Side-chain substitutions in a nanobody against an HxlR-type protein

The target is a Bacteroidota protein containing an HxlR-type helix-turn-helix domain. The site spans helices, strands and their connecting loops, and the binder is a nanobody of 116 residues.

Target sequence: MKNNTNADEQEFTNQDFSDIVENNCPMTNTLKVIGGKWKLLILHAIMSECPARFGELKKKMKDITQTTLTAQLRELERDGILSRKIYAETPPKVEYKLTPLGETLVPVINTIIAWGNTYCKSNL

Starting nanobody: QLQLVESGGGLVQAGGSLRLSCTASGSTPPTGWFRQGPGKEREFVAYINGDGGSTYYADSVKGRFTISRDNAKNTLYLQMNSLKSEDTAVYYCAADGESGERNLVWGKGTRVTVSS

Predicted structure:
């Protein structure tokens, strides 16, 4: 079903304002997926050593707790950015990889890294 | 080892429909569609998660395209409805590489041309 008109003033309620922020802002959509303290760091670590095992990620990221890392990885998997694969070995091997969707973030993250390098050099 | 073969492309009028297929020769299922339009960079179209069947779409195709998979045939589909001239592109399917590999595996692509 389609709405009546573009000029309907009821489209400017608090609900409409919330929809505009969440649905019409690409930055908001981006932050829902990769925002927060840890997700870009996790993705950068996986880009550097892909596929990546949980233990190796935890070792690279000294300040994150195991519980937090697990939750962050689960969210990235839920959002289609990472896939988790379990191999029946002794001991079991669990790997995380960028999915086809997740690979589209690589140029974005590389650009962020490049800016960060420029910033660090300017403040040394 | 892993090879992906796309099919189903062709010439179609705006507003029309096409169904693309991608069959994998290995055990790793294909999971994603990308496209590259004339003079443009390759862009994401759709992804289907292997575990839960969750689907993800580029905003430009939401509501018009549907990704699906037939696990028995190891085949990925893209149903494209309400096609627009902007959908004209070579469509590529993608799969994860084997264990220990990062790189995606790509098919050779199938051309879709949408005429007005």
């Amino acid at each position: 079903m389609k709405n009546n008109t573009n000029a309907d003033e009821q489209e400017f309620t608090n609900q409409d304002f919330s929809d505009i922020v969440e649905n019409n802002c690409p930055m908001t959509n981006t932050l829902k997926v990769i925002g927060g303290k840890w997700k870009l760091l996790i993705l950068h670590a996986i880009m550097s050593e892909c596929p990546a095992r949980f233990g190796e990620l935890k070792k690279k990221m000294k300040d994150i707790t195991q519980t937090t890392l697990t939750a962050q990885l689960r969210e990235l998997e839920r959002d289609g950015i990472l896939s988790r694969k379990i191999y029946a070995e002794t001991p079991p091997k669990v790997e995380y990889k960028l999915t086809p969707l997740g690979e589209t973030l690589v140029p974005v993250i590389n650009t962020i890294i490049a800016w960060g390098n420029t910033y660090c050099k300017s403040n040394l | 080892q892993l090879q992906l073969v796309e099919s189903g492309g062709g010439l179609v009028q705006a507003g029309g429909s096409l169904r693309l297929s991608c069959t994998a020769s290995g055990s790793t299922p294909p999971t994603g569609w990308f496209r590259q339009g004339p003079g443009k960079e390759r862009e994401f179209v759709a992804y289907i998660n292997g575990d839960g069947g969750s689907t993800y779409y580029a905003d430009s195709v939401k509501g018009r395209f549907t990704i699906s998979r037939d696990n028995a045939k190891n085949t990925l589909y893209l149903q494209m409805n309400s096609l627009k001239s902007e959908d004209t592109a070579v469509y590529y399917c993608a799969a994860d590489g084997e264990s220990g590999e990062r790189n995606l595996v790509w098919g050779k692509g199938t051309r879709v041309t949408v005429s007005s």

All structures and binding changes here are computed by a prediction model, not measured. Residues are numbered sequentially along each chain, without an antibody numbering scheme.

At the start, the binder's F34, F44, Y47, Y56 and L104 gather around the target's P100 and L101, while binder D96 and R102 form salt bridges with target K85 and E103, respectively. Each variant makes one substitution in the current lead, the best binder so far, and is compared with it.

Should Y56→D be avoided? Prediction: yes, binding drops. The tyrosine lies against target D79, G80 and L101 and hydrogen-bonds to the backbone of R78 and G80. With aspartate, the model cannot place the binder reliably. A short acid probably lacks the reach for these contacts and may be repelled by D79.

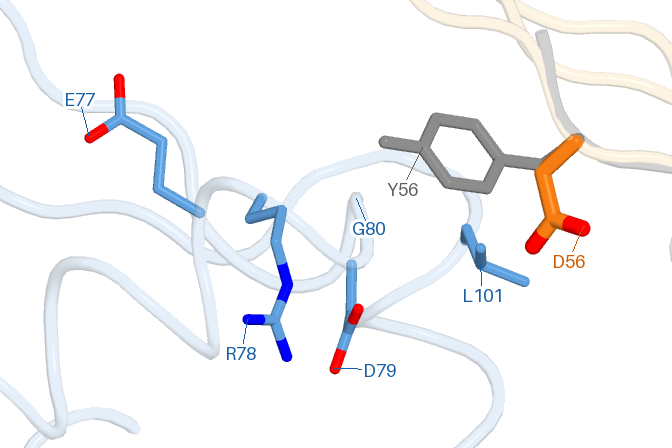
Y56→D laid onto the current lead's pose near target R78, D79, G80 and L101, with the old side chain gray, the new one orange and the target's residues blue. These views use one predicted model apiece and draw its polar contacts as dashes; the text counts only contacts that most of the models share.

If R102→S went into the binder, would the complex be more or less stable? Prediction: less stable. Arginine touches target C50 and V106 as well as pairing with E103. Serine has neither its length nor its charge, which may be why no dependable binding arrangement emerges.

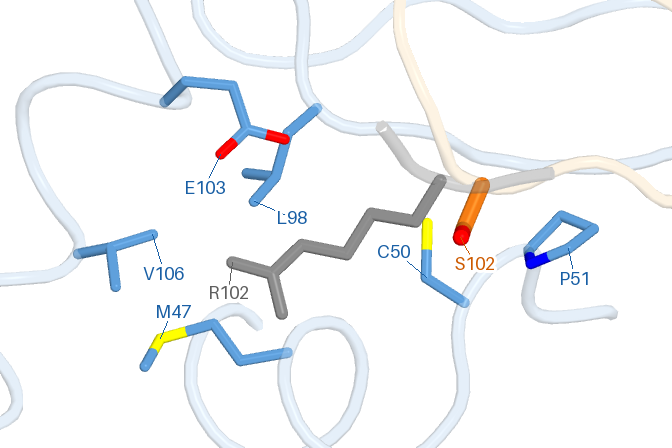
R102→S beside target C50, E103 and V106.

Does T31→S favour binding or disfavour it? Prediction: it favours it, and this variant becomes the current lead. The substitution removes a methyl group and keeps the hydroxyl. Both residues only graze target P100, so the contacts do not explain the gain.

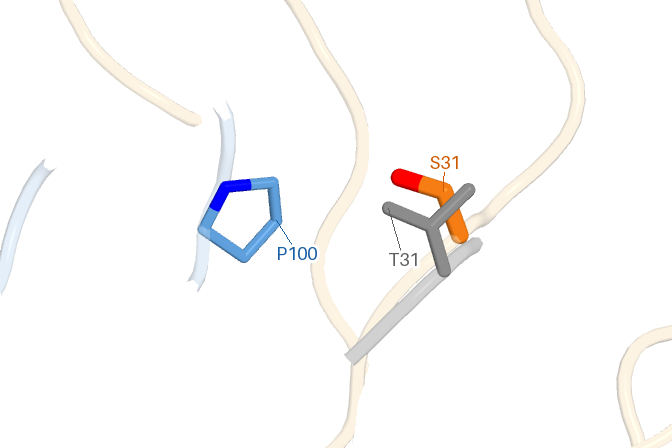
T31→S beside target P100.

Is L104→D neutral as far as binding goes? Prediction: no, it is highly detrimental. Leucine rests against target P100 and E103, and with aspartate the binder's placement becomes uncertain. The likely cost is twofold: the proline loses a nonpolar partner, and a negative charge arrives beside a glutamate.

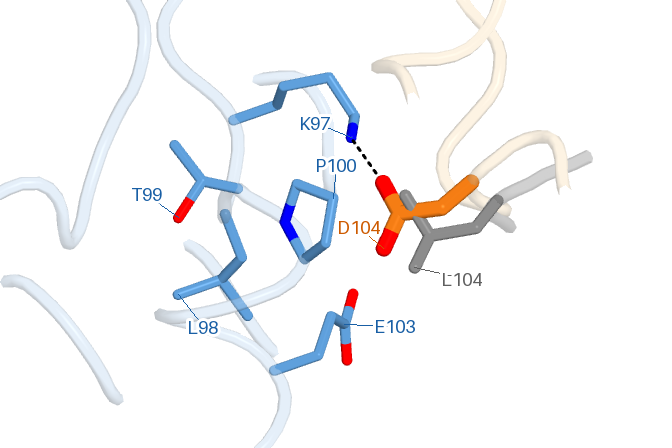
L104→D beside target P100 and E103.

Does Y47→I reduce affinity for the target? Prediction: yes, affinity seems to fall sharply. This framework tyrosine spans target G80, T99, P100 and L101, whereas the isoleucine variant has no clear docking position. Isoleucine is hydrophobic, but its shorter, branched shape probably cannot cover the surface as a flat ring does.

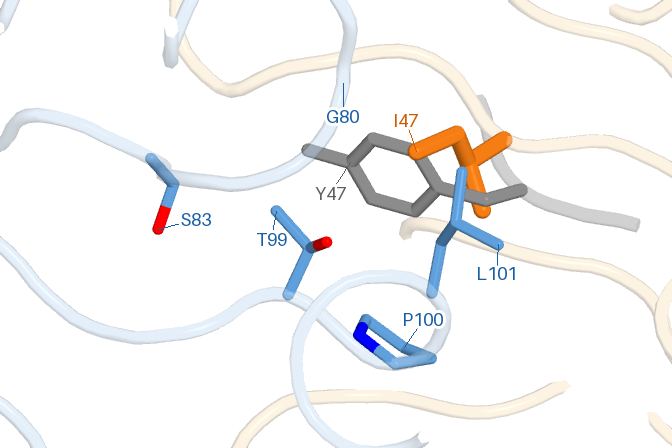
Y47→I beside target G80, T99, P100 and L101.

Suppose R102→V were introduced. What would happen to binding? Prediction: it would probably weaken greatly. In the current lead, arginine touches target C50 and forms a salt bridge with E103. Valine leaves the modelled complex in doubt, perhaps because it offers neither the reach nor a polar tip.

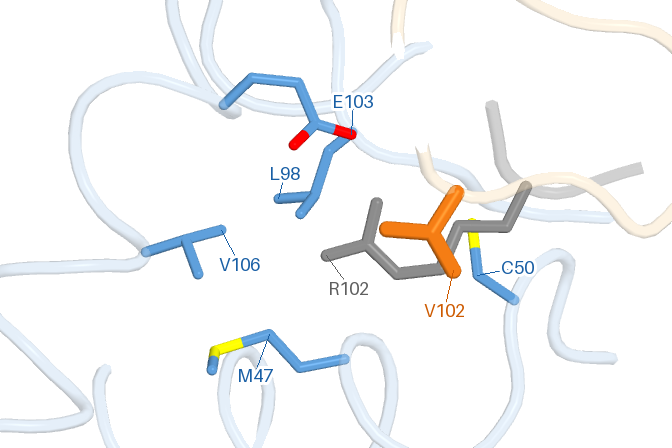
R102→V beside target C50 and E103.

Should S54→R be avoided? Prediction: no, it boosts binding, and R54 joins S31 in the current lead. Serine, in the nanobody's second binding loop, has no consistent target contact, while arginine lies against target R78. Although both are positive, arginines can stack their flat ends, and the added contact may help. Elsewhere, binder E101 gains a backbone hydrogen bond to target K97, which could also contribute.

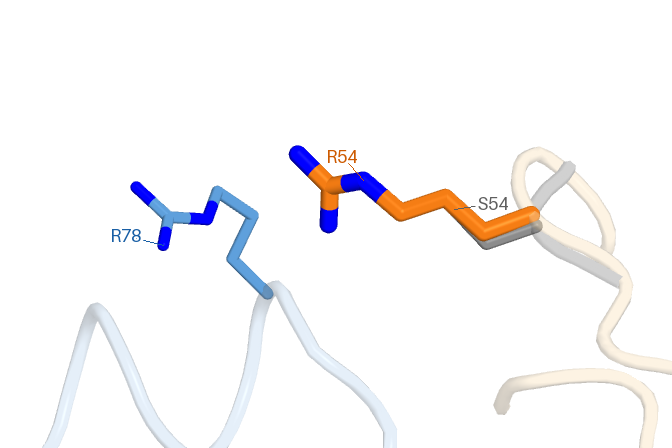
S54→R beside target R78.

If Y56→D went into this new lead, would the complex be more or less stable? Prediction: much less stable. Tyrosine still bonds to the backbone of target R78 and G80 and covers D79 and L101, and aspartate again leaves the docking unresolved. The nearby contact from binder R54 apparently cannot compensate.

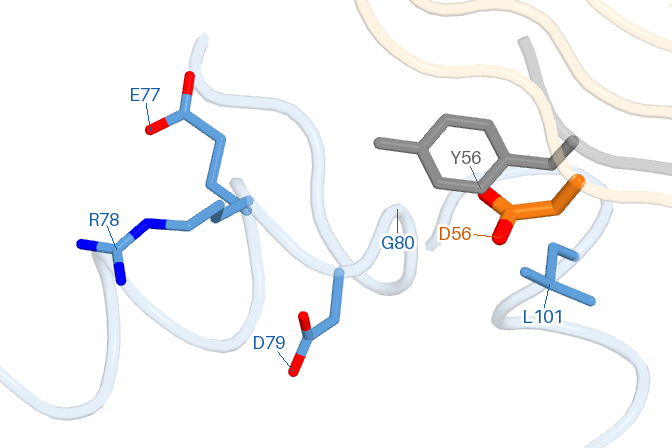
Y56→D beside target R78, D79, G80 and L101.

Does Y47→N favour binding or disfavour it? Prediction: it strongly disfavours it. Without the ring over target G80 and T99 through L101, the model finds no convincing fit. Asparagine is polar and isoleucine nonpolar, so their shared shortcoming seems to be the lack of a broad aromatic face.

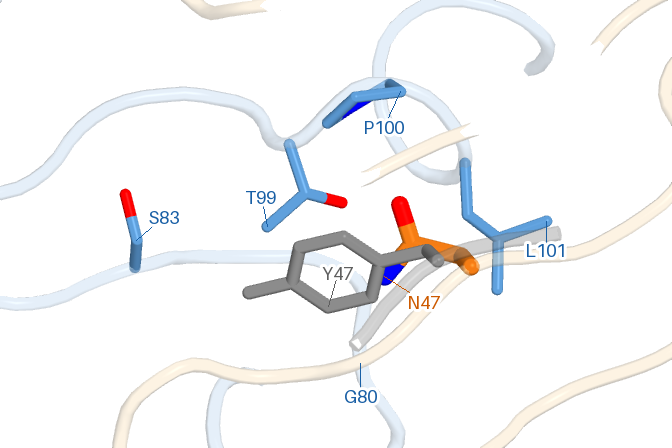
Y47→N beside target G80, T99, P100 and L101.

Is Y47→I neutral with R54 in the binder? Prediction: no, it remains highly detrimental. Tyrosine has the same target partners as before, including P100 and L101, and isoleucine again gives no trustworthy placement. The preference for the ring appears to hold in both backgrounds.

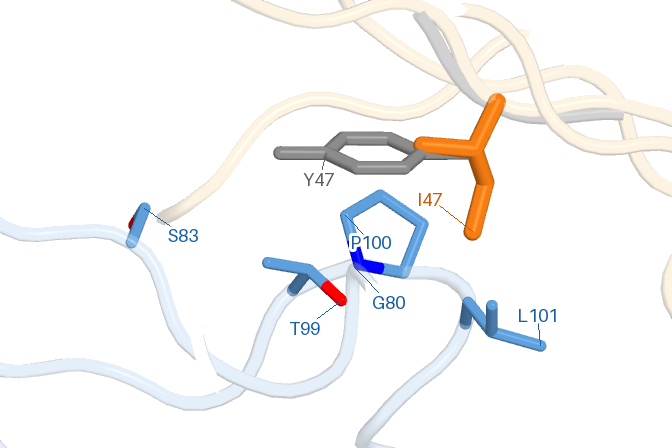
Y47→I laid onto the current lead's pose near target G80, T99, P100 and L101.

Does R102→F reduce affinity for the target? Prediction: yes, affinity seems to drop steeply. In this lead, arginine touches target C50 and hydrogen-bonds to the backbone of M47, in place of its earlier salt bridge. Phenylalanine supplies bulk but cannot donate that bond, which may contribute to the variant's uncertain docking.

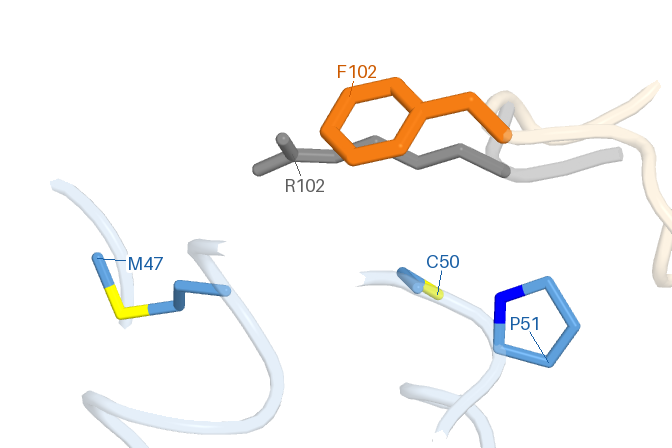
R102→F beside target M47, C50 and P51.

Suppose S31→Y were introduced. What would happen to binding? Prediction: it would probably be far weaker. Serine just brushes target P100, and with tyrosine the model cannot settle on a complex. Serine ranks above both threonine and tyrosine, which suggests that room is limited here.

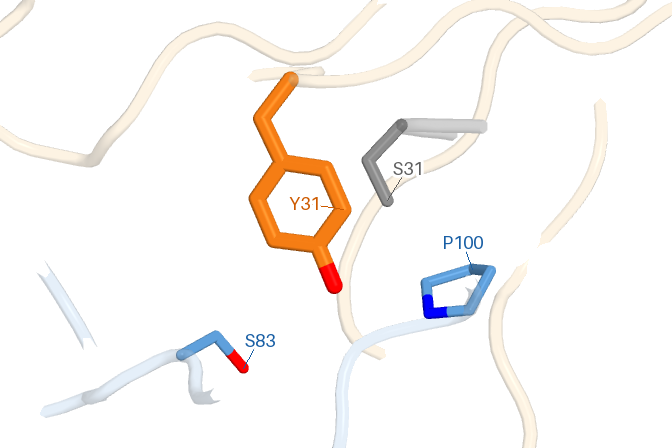
S31→Y beside target S83 and P100.

Should E98→W be avoided? Prediction: not necessarily; it is about neutral, and the current lead keeps its glutamate. That residue, in the third binding loop, makes a backbone hydrogen bond to target K97. Tryptophan instead spreads over target P51, S83 through K85, and E95 through K97. Meanwhile, binder D96 loses its contact and salt bridge with target K85, and binder S99 stops resting against target Y87. The gains and losses plausibly cancel.

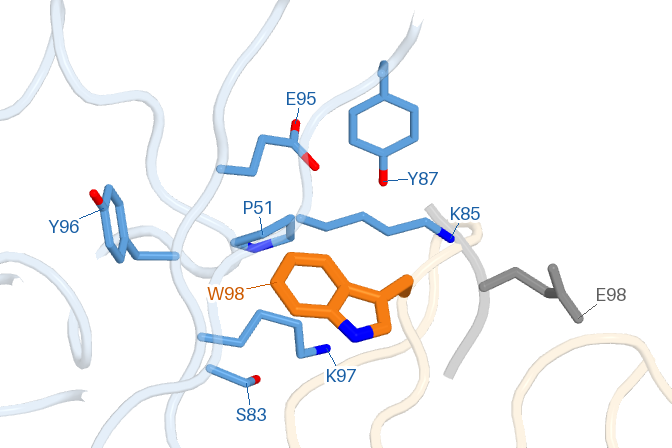
E98→W beside target P51, K85, Y87, E95 and K97.

If R102→Y went into the binder, would the complex be more or less stable? Prediction: much less stable. Tyrosine does find a place against target M47, C50 and L98. However, arginine's hydrogen bond to the M47 backbone disappears, as does a backbone bond from binder G100 to target E95. Accommodating the ring may disturb the surrounding loop.

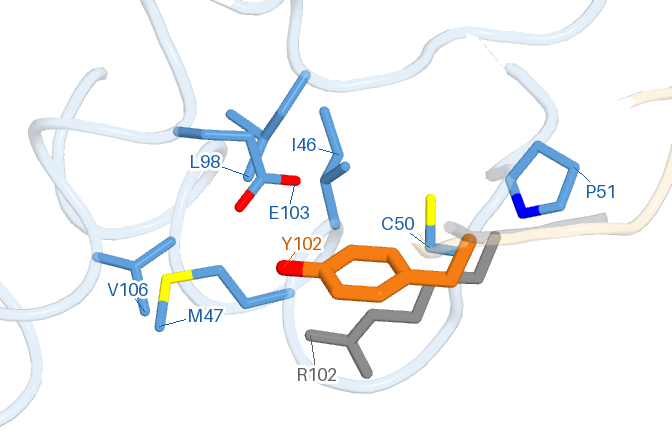
R102→Y beside target M47, C50 and L98.

Does Y56→R favour binding or disfavour it? Prediction: it strongly disfavours it. Arginine could in principle pair with target D79, yet no reliable arrangement results. Since both charges fare poorly here, the site probably prefers tyrosine's combination of a ring against target L101 and hydrogen bonds to the nearby backbone.

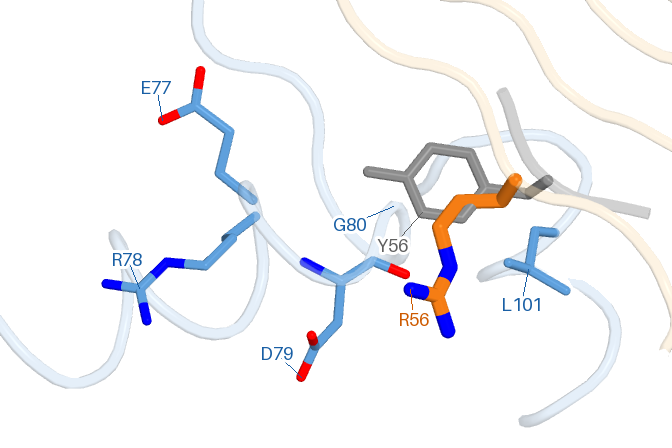
Y56→R beside target R78, D79, G80 and L101.

Is A94→M neutral as far as binding goes? Prediction: no, it is highly detrimental. Alanine makes only glancing contact with target P100 in the current lead, and methionine leaves the binder's position unclear. The longer side chain may crowd the proline or the binder's own neighbouring residues.

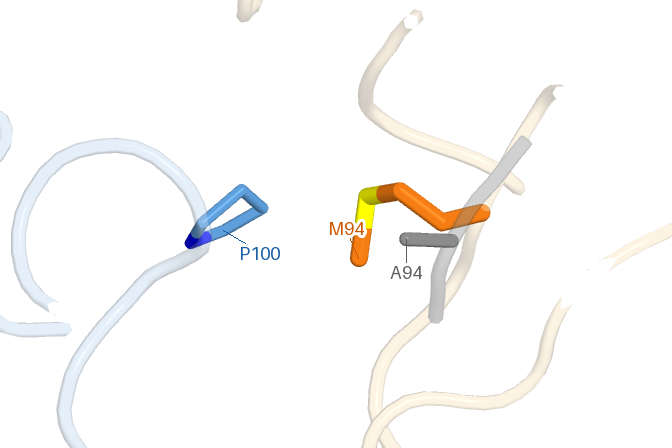
A94→M beside target P100.

Does R102→S reduce the current lead's affinity? Prediction: yes, affinity seems to decrease. Serine still touches target C50 but lacks the bond to M47. Binder D96 also loses its contact and salt bridge with target K85, and binder G100 its backbone bond to target E95. Arginine may therefore help position the whole third loop, a job that none of its tested replacements seems to manage.

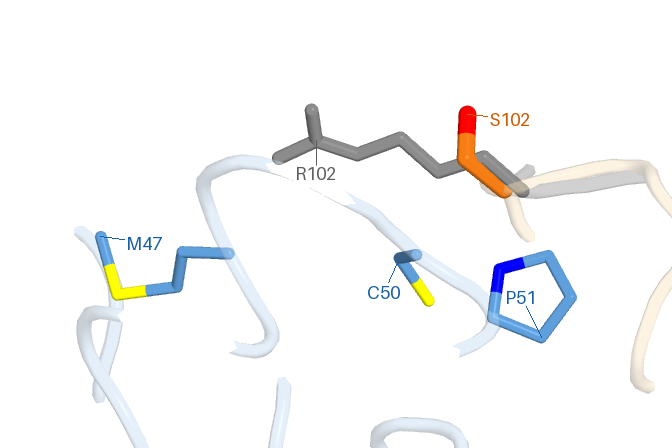
R102→S beside target M47, C50 and P51.

Suppose G32→Y were introduced. What would happen to binding? Prediction: it would probably weaken severely. Glycine skims target P100, and the tyrosine variant yields no credible docking. A large ring may take up space the proline needs, or the binder's backbone may depend on glycine's flexibility.

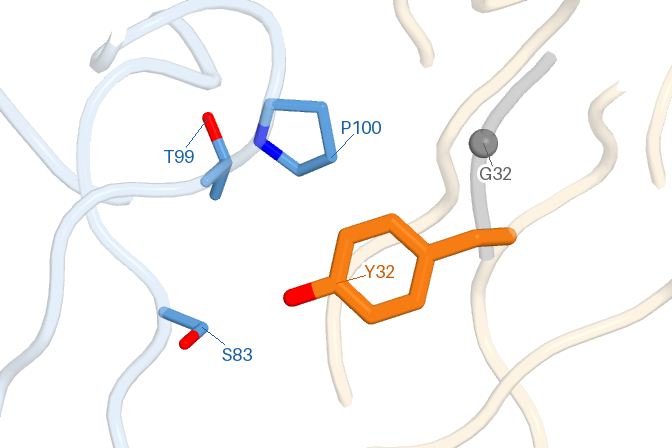
G32→Y beside target S83, T99 and P100.

Should D96→E be avoided? Prediction: no, it improves binding, and the variant becomes the current lead. Glutamate retains aspartate's contact and salt bridge with target K85, adds a hydrogen bond to S83, and reaches T99 and P100. Binder S99 also gains a backbone hydrogen bond to target Y87. One extra methylene seems to let the same charge serve more partners.

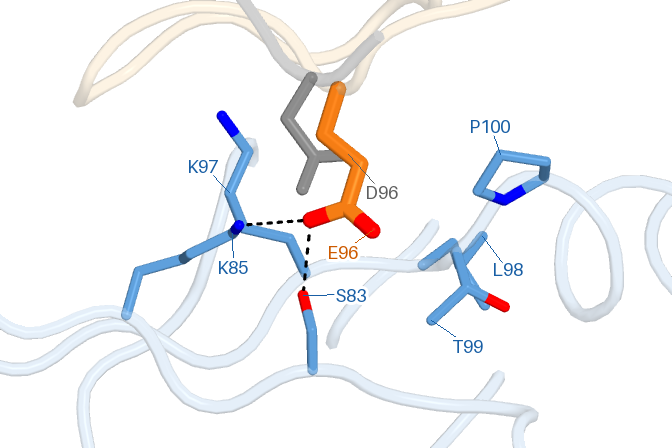
D96→E beside target S83, K85, T99 and P100.

The best design overall carries T31→S + S54→R + D96→E. Its predicted binding is far better than that of the starting nanobody, and its interface is modelled with moderate confidence.

Final nanobody: QLQLVESGGGLVQAGGSLRLSCTASGSTPPSGWFRQGPGKEREFVAYINGDGGRTYYADSVKGRFTISRDNAKNTLYLQMNSLKSEDTAVYYCAAEGESGERNLVWGKGTRVTVSS

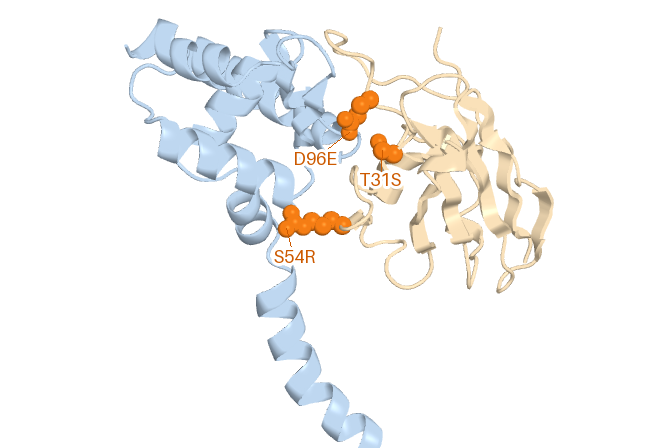
The whole final complex, with the target pale blue, the binder pale orange and the side chains from T31→S + S54→R + D96→E as orange spheres.

For this target, the predictions favour aromatic and nonpolar cover around its P100 and L101. That means tyrosine at binder position 47, leucine at 104, and tyrosine at 56, where it also bonds to the target's backbone. Binder F34 and F44 share this patch but are untested. Close to the proline, small binder residues fare best: serine at 31, glycine at 32 and alanine at 94.

Around that core, the predictions favour long, charged binder side chains: arginine at 54 against target R78, glutamate at 96 reaching target K85 and S83, and arginine at 102, which in the final model bonds to the backbone of target M47. Binder residues 97 through 101 add backbone hydrogen bonds to target Y87, E95 and K97, and extra bulk at binder position 98 brings no expected net gain. The changes to avoid, on these predictions, are removing the ring at binder position 47 or 56, putting an acid at 104, trading R102 for a short or aromatic residue, and adding bulk at 31, 32 or 94.